The binder covers a largely nonpolar stretch of β-sheet on the target, 8-oxo-dGTP diphosphatase from Croceicoccus, along with the loops and helices at its rim. The binder is a 76-residue miniprotein that presents its own sheet to this surface. All structures, and all verdicts on whether a change strengthens, weakens or maintains binding, are computed rather than measured.

Target sequence: MPPLLVVAGALVNRAGLVLMHRRPPGKHLEGLWEFPGGKVEIGETPPAALARELTEELGVSICDSAFQPCGFAHEMRDFSPPQPPRGIVLLLYSCRIWTGIPAPLEGGELGWFAIRQIESLELAPLDRVLLGQLRAGFGG

Starting binder: MKLKKERVDPETGDRARRYFDEEKGITRFSIFDKDGFEKLRLIFIGNDVEVYMRDPSRPASSDQLIYYSLEPLRAQ

Each step alters the current lead, the best design so far, and is compared with it. Changed residues always belong to the binder.

## Step 1: Leu42Val and Val49Lys

Leu42, on strand 4, rests against target Phe72, and Val49, on strand 5, against target Pro46. With both changed, predicted affinity decreases. No reliable complex is modelled; a shorter side chain or a charge at a nonpolar contact could be responsible. Neither change is kept.

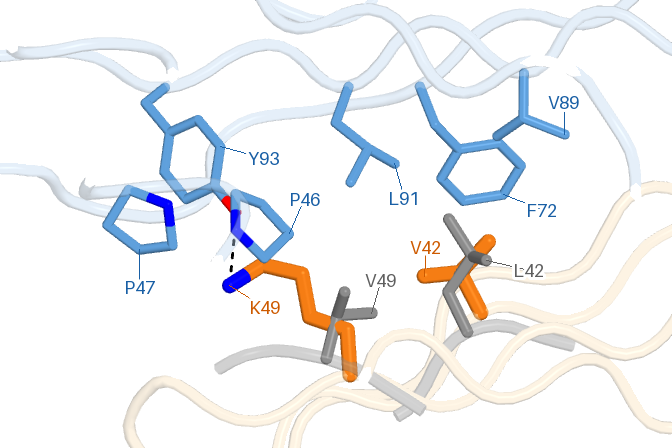
Leu42Val and Val49Lys near target Phe72 and Pro46, with old side chains gray, new ones orange and target residues blue. Here and below, any dashes link polar atoms that lie close in one sampled model; some don't hold up in repeat predictions, and the text doesn't count them.

## Step 2: Leu42Tyr

Tyrosine replaces the same leucine beside target Phe72. Computed binding is judged worse, and leucine stays. The binder's placement is uncertain, but the larger, rigid ring may crowd the site.

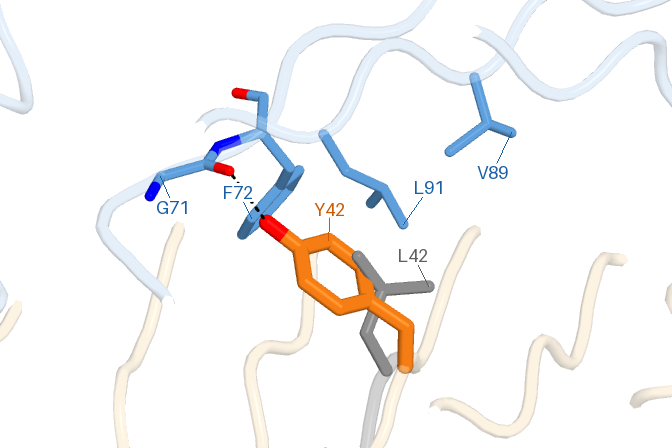
Leu42Tyr with target Phe72, Val89 and Leu91.

## Step 3: Leu40His

Leu40, on strand 4, touches target Phe72 and His74. Histidine here is predicted to disfavor complex formation and is dropped. No dependable structure results, though a polar ring plausibly covers these side chains less well.

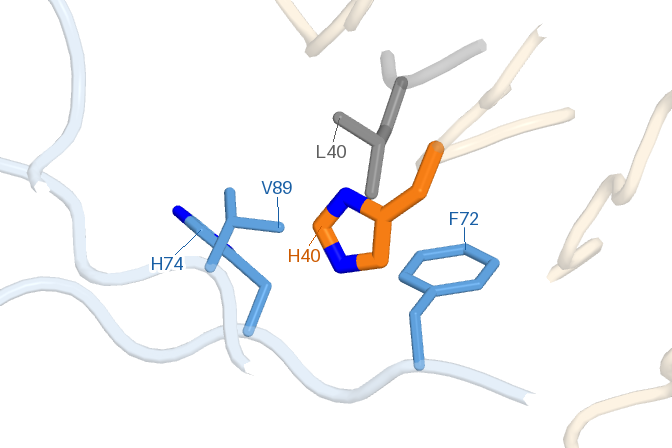
Leu40His with target Phe72, His74 and Val89.

## Step 4: Phe29Ile

Phe29, on strand 3, lies against target Phe72. The predicted outcome of Phe29Ile is a loss, so the starting design remains the current lead. The new contacts cannot be placed reliably; isoleucine, which branches close to the backbone, may have an unsuitable shape.

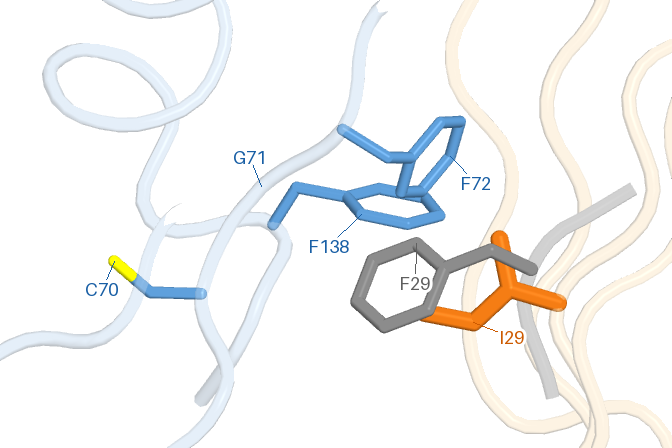
Phe29Ile with target Cys70, Gly71, Phe72 and Phe138.

## Step 5: Arg7Tyr

Arg7, on strand 1, only grazes target Ala136. With tyrosine here, predicted affinity increases greatly, and the variant becomes the current lead.

Tyr7 lies along target Gly132, Gln133 and Ala136 in the last helix and reaches Phe138 beyond it. Glycine leaves room on a helix surface, which probably suits a flat ring. Elsewhere, binder Ala16 meets target Phe72 and binder Arg18 hydrogen-bonds to the backbone of target Pro69, while binder Asn47 loses its hydrogen bonds.

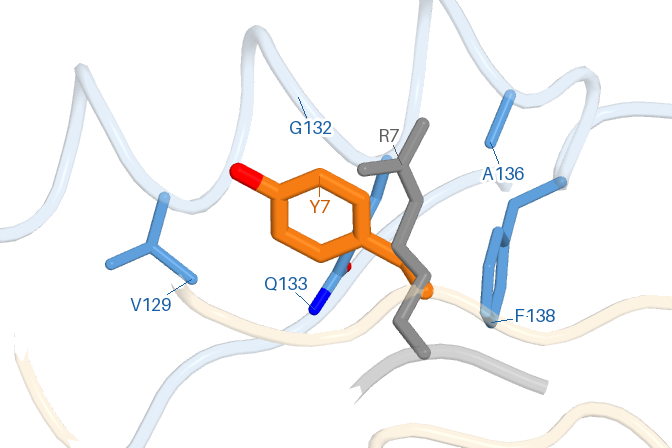
Arg7Tyr with target Gly132, Gln133, Ala136 and Phe138.

## Step 6: Lys5Ala

Lys5, also on strand 1, now contacts target Gly137 and Phe138. The alanine variant's computed binding is judged better, and it is carried forward. Ala5 retains only the contact with target Phe138, so the benefit may come from shedding a flexible, positively charged side chain.

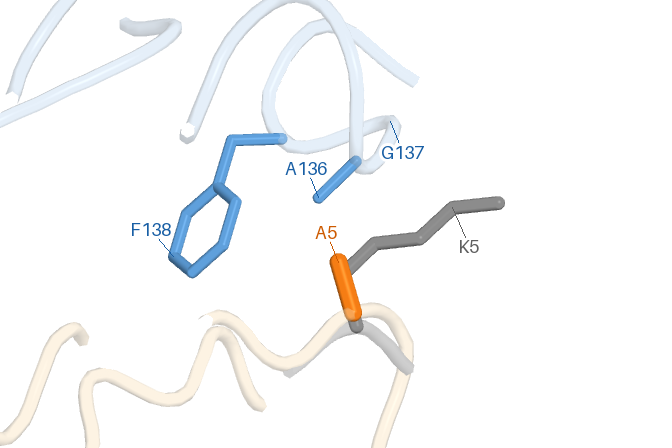
Lys5Ala with target Ala136, Gly137 and Phe138.

## Step 7: Lys39Asn and Asn47Leu

Lys39, on strand 4, brushes target His74, while loop residue Asn47 touches target Thr45 and Pro47. In the model, the pair seems to leave complex formation about the same, and it is not kept. Asn39 remains marginal, and Leu47 exchanges target Thr45 for Asp64, a polar neighbor that probably offers leucine little.

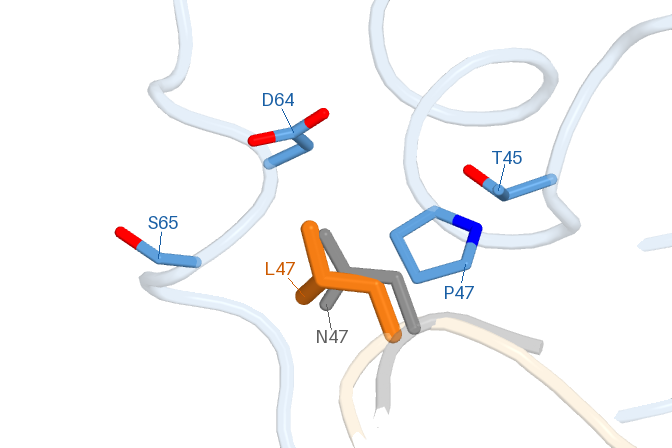
Asn47Leu with target Thr45, Pro47 and Asp64.

## Step 8: Glu6Tyr and Phe44Ser

Glu6, on strand 1, scarcely reaches target Ala136 and Phe138; Phe44, on strand 4, covers target Pro69. The predicted outcome is a large loss, and both changes are discarded.

Tyr6 stays peripheral, Ser44 hardly reaches the proline, and binder Ala16 and Leu42 lose contact with target Phe72. Aromatic rings pack well against proline, so removing Phe44 is the likelier cause, although neither change is tested alone.

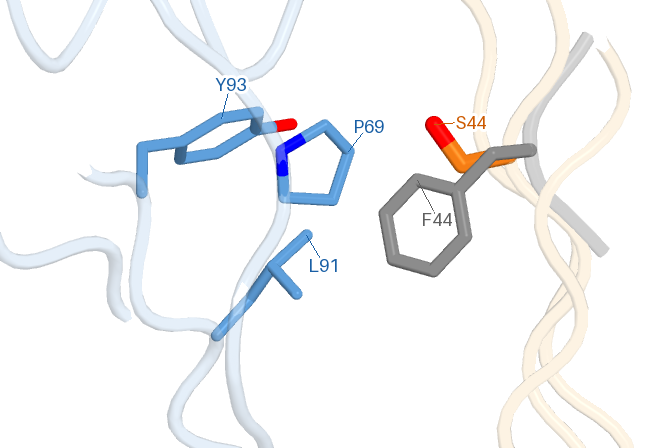
Phe44Ser with target Pro69, Leu91 and Tyr93.

## Step 9: Leu73Met

Leu73, in the binder's C-terminal loop, lightly touches target Pro2, Pro3 and Ile42. With methionine, predicted affinity roughly matches the current lead, which stands. Met73 finds no lasting partner, suggesting there is little to lose here in this design.

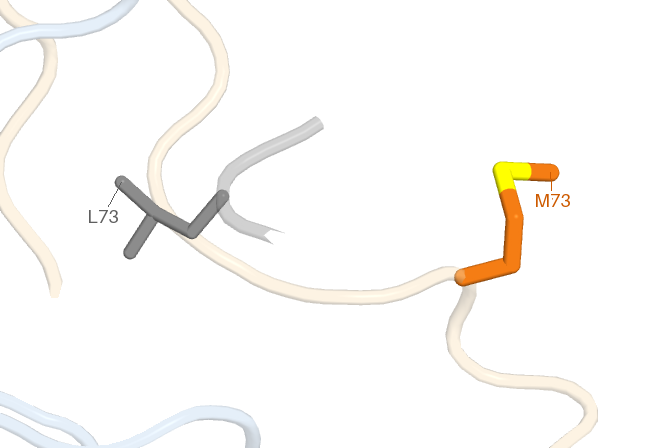
Leu73Met, with the old binder superimposed on the new pose and no target residue near enough to draw.

## Step 10: Tyr68Phe

Loop residue Tyr68 sits against target Met1, Pro2 and Pro3. The phenylalanine variant's computed binding is judged about equivalent, and tyrosine stays. Phe68 keeps the same partners, so the hydroxyl appears dispensable.

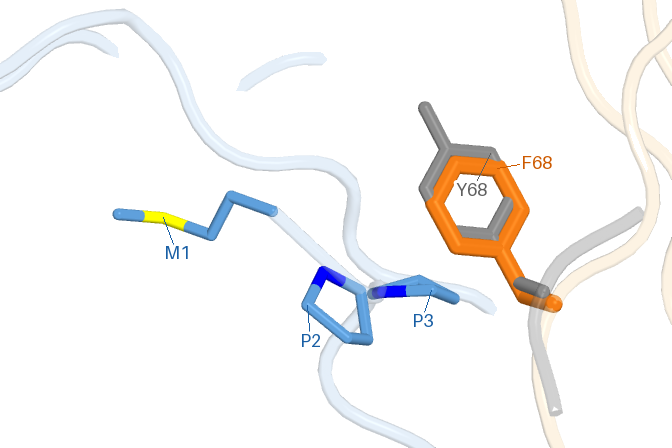
Tyr68Phe with target Met1, Pro2 and Pro3.

## Step 11: Arg18Met and Phe29Asn

Arg18, on strand 2, hydrogen-bonds to the backbone of target Pro69 and Phe138, and Phe29 spans target Pro69 through Phe72. Together the changes are predicted to leave complex formation essentially unaffected, and neither is adopted.

Met18 touches target Cys70 and Phe138, while Asn29 retains only target Phe72. Methionine might compensate, but the contacts do not readily explain this tolerance.

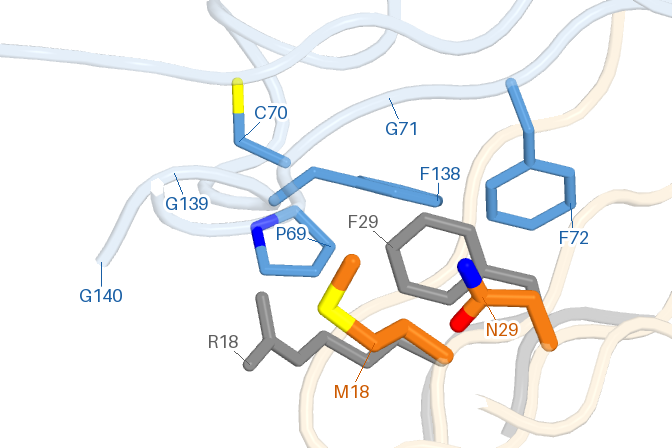
Arg18Met and Phe29Asn with target Pro69 through Phe72 and Phe138.

## Step 12: Pro72Glu

Binder Pro72, in the C-terminal loop, has no persistent target contact. The predicted outcome of glutamate here is no appreciable change, and the current lead stands. Glu72 reaches target Pro2 and binder Leu73 gains target Pro3 and Leu5, but losses at target Met1 and Val89 may offset this.

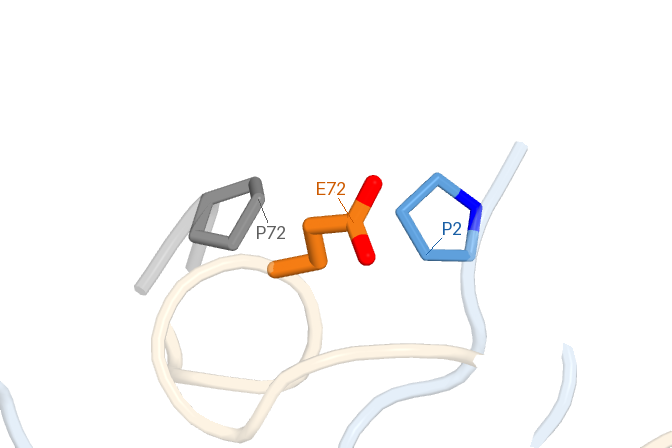
Pro72Glu with target Pro2.

## Step 13: Ile31Ser and Pro72Glu

The same loop change is paired with serine at Ile31, a strand 3 residue touching target Phe72. Predicted affinity increases, and both changes enter the current lead.

Ser31 keeps that contact and hydrogen-bonds to target His74, while Glu72 again meets target Pro2. Since Pro72Glu alone makes little difference, serine probably supplies the gain, alone or with the glutamate. Its small hydroxyl group is a plausible match for a histidine ring nitrogen.

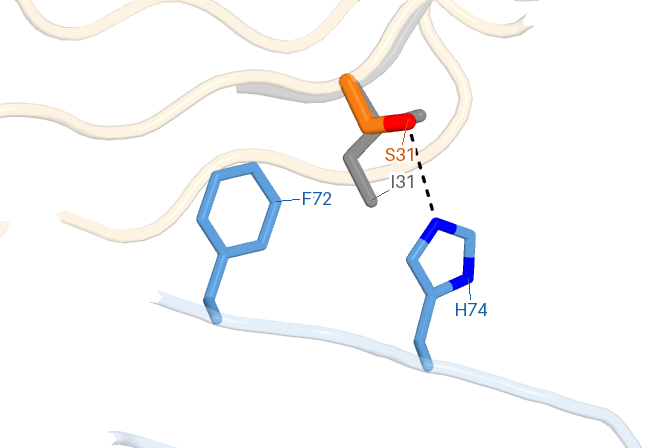
Ile31Ser with target Phe72 and His74.

## Step 14: Phe29Ile

Phe29 now covers target Pro69 through Phe72 and also Phe138. The isoleucine variant's computed binding is judged far worse, and it is rejected.

Ile29 touches only the two target phenylalanines, and binder Lys39 and Leu40 lose target His74. Because asparagine is tolerated in step 11, losing the ring seems an incomplete explanation; isoleucine's branching may also disturb how the sheets meet.

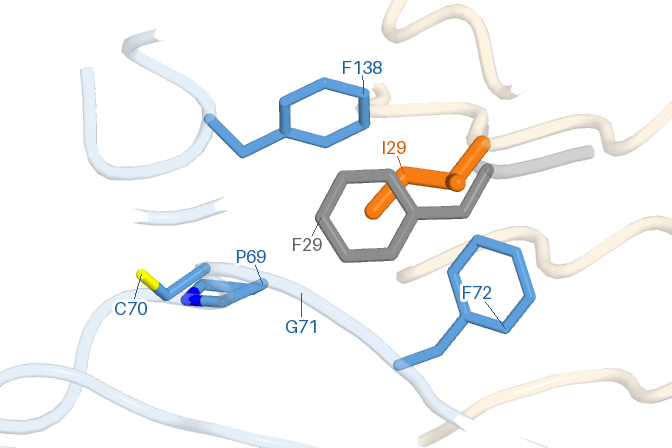
Phe29Ile with target Pro69 through Phe72 and Phe138.

## Step 15: Asp48Phe and Met53Ala

On strand 5, Asp48 skims target Thr45, and Met53 contacts target Pro3 and Val89. Modelled complex formation seems largely unaffected by the pair, which is set aside. Phe48 settles against target Thr45 while Ala53 loses its partners, so the effects may cancel or both be small.

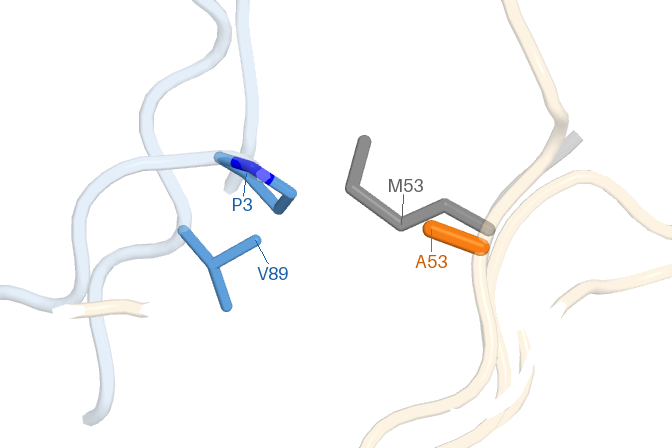
Met53Ala with target Pro3 and Val89.

## Step 16: Ala5Ser and Phe29Asn

Ala5 touches target Gly137 and Phe138, and Phe29 bridges the target's Pro69–Phe72 stretch and Phe138. The predicted outcome is essentially no change, and neither is retained.

Asn29 touches just target Phe72 and Phe138, as isoleucine does, so those contacts alone cannot explain the different outcomes. New hydrogen bonds to the target backbone, from Ser5 to Phe138 and from binder Tyr68 to Met1, may compensate.

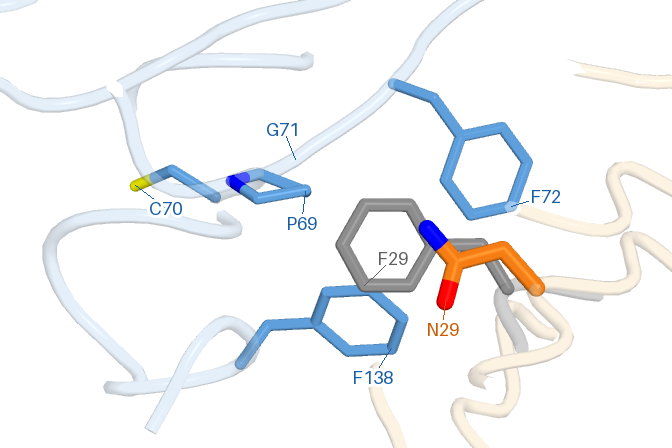
Phe29Asn with target Pro69 through Phe72 and Phe138.

## Step 17: Ala5Glu and Arg74Ala

Ala5 adjoins target Gly137 and Phe138. Loop residue Arg74 runs along target Val40 through Gly43 and hydrogen-bonds to the backbone of target Glu44. With both replaced, predicted affinity increases, giving a new current lead.

Glu5 keeps alanine's partners, and Ala74 touches only target Glu41 and Ile42. These contacts do not account for the gain. Both changes make the binder more negative, which may matter, but their effects cannot be separated.

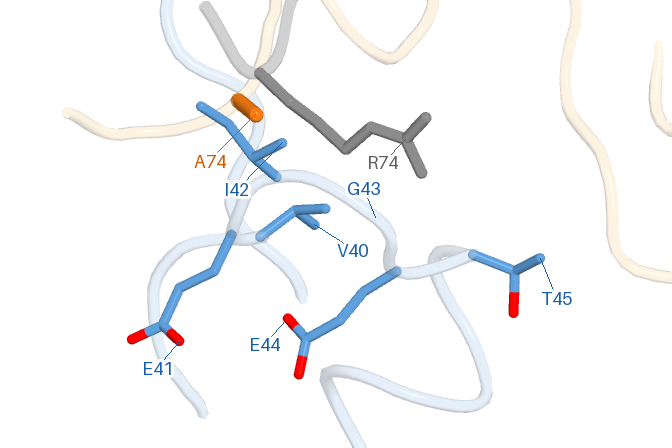
Arg74Ala with target Val40 through Thr45.

## Step 18: Phe29Ile and Ala74Arg

Phe29 still covers target Pro69 through Phe72 and Phe138, while Ala74 meets target Glu41 and Ile42. This variant's computed binding is judged worse, and it is dropped.

Ile29 again loses target Pro69 through Gly71, Arg74 adds no partners, and binder Ala75 loses its backbone hydrogen bond to target Val40. Earlier steps implicate isoleucine, though arginine may contribute.

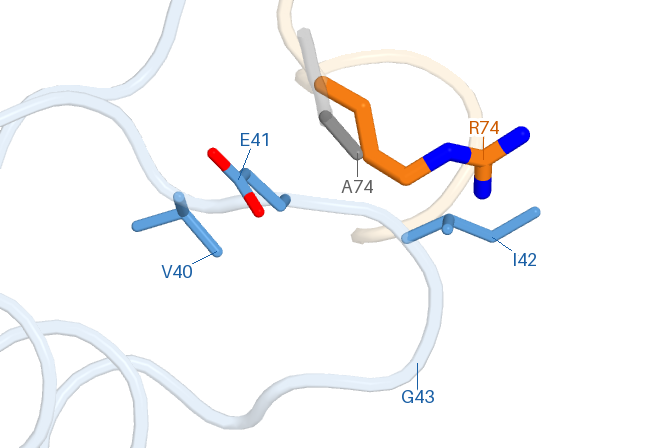
Ala74Arg with target Val40 through Gly43.

## Step 19: Tyr7Phe

Tyr7 rests on target Gly132, Gln133 and Phe138. Relative to the current lead, phenylalanine is predicted to leave complex formation much the same, and tyrosine stays. Phe7 makes the same contacts, suggesting that the ring provides the benefit at this position.

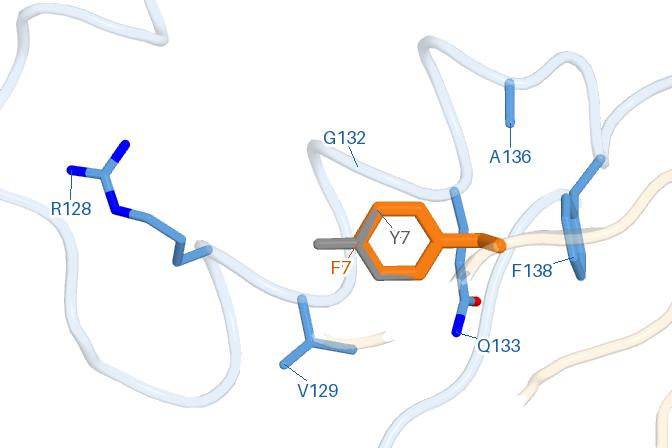
Tyr7Phe with target Gly132, Gln133 and Phe138.

## The resulting design

The best design overall comes from step 17 and is predicted to bind far better than the start. It carries Lys5Glu, Arg7Tyr, Ile31Ser, Pro72Glu and Arg74Ala.

Final binder: MKLKEEYVDPETGDRARRYFDEEKGITRFSSFDKDGFEKLRLIFIGNDVEVYMRDPSRPASSDQLIYYSLEELAAQ

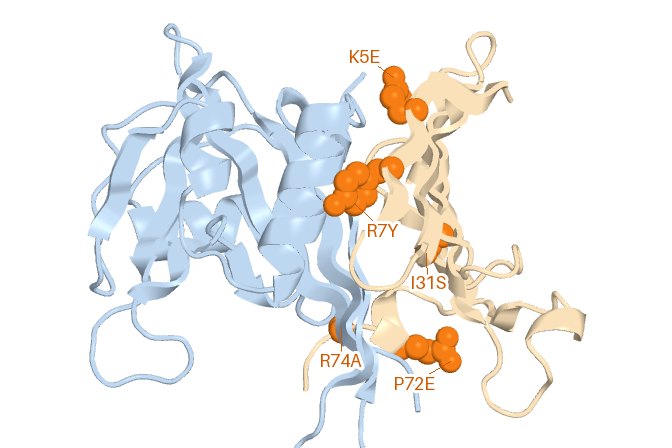
The final complex, with the target pale blue, the binder pale orange and side chains that differ from the start as orange spheres.

## What the target wants

The predictions favor a nonpolar core of binder Phe29, Leu40, Leu42 and Phe44 over the target strand from Pro69 to His74. They also favor an aromatic ring at binder position 7, tyrosine or phenylalanine, against the target's last helix. Serine suits position 31, although its hydrogen bond to target His74 is absent from the final model. Position 5 does better with alanine than lysine, and better again with glutamate when paired with Ala74. The changes tried at binder positions 39, 47, 48, 53, 68 and 73 have little net predicted effect.

On the binder, the predictions argue against isoleucine at 29, histidine at 40, tyrosine at 42, arginine at 7 and lysine at 5. Serine at 44, valine at 42 and lysine at 49 are also suspect, though each is tested only as part of a pair.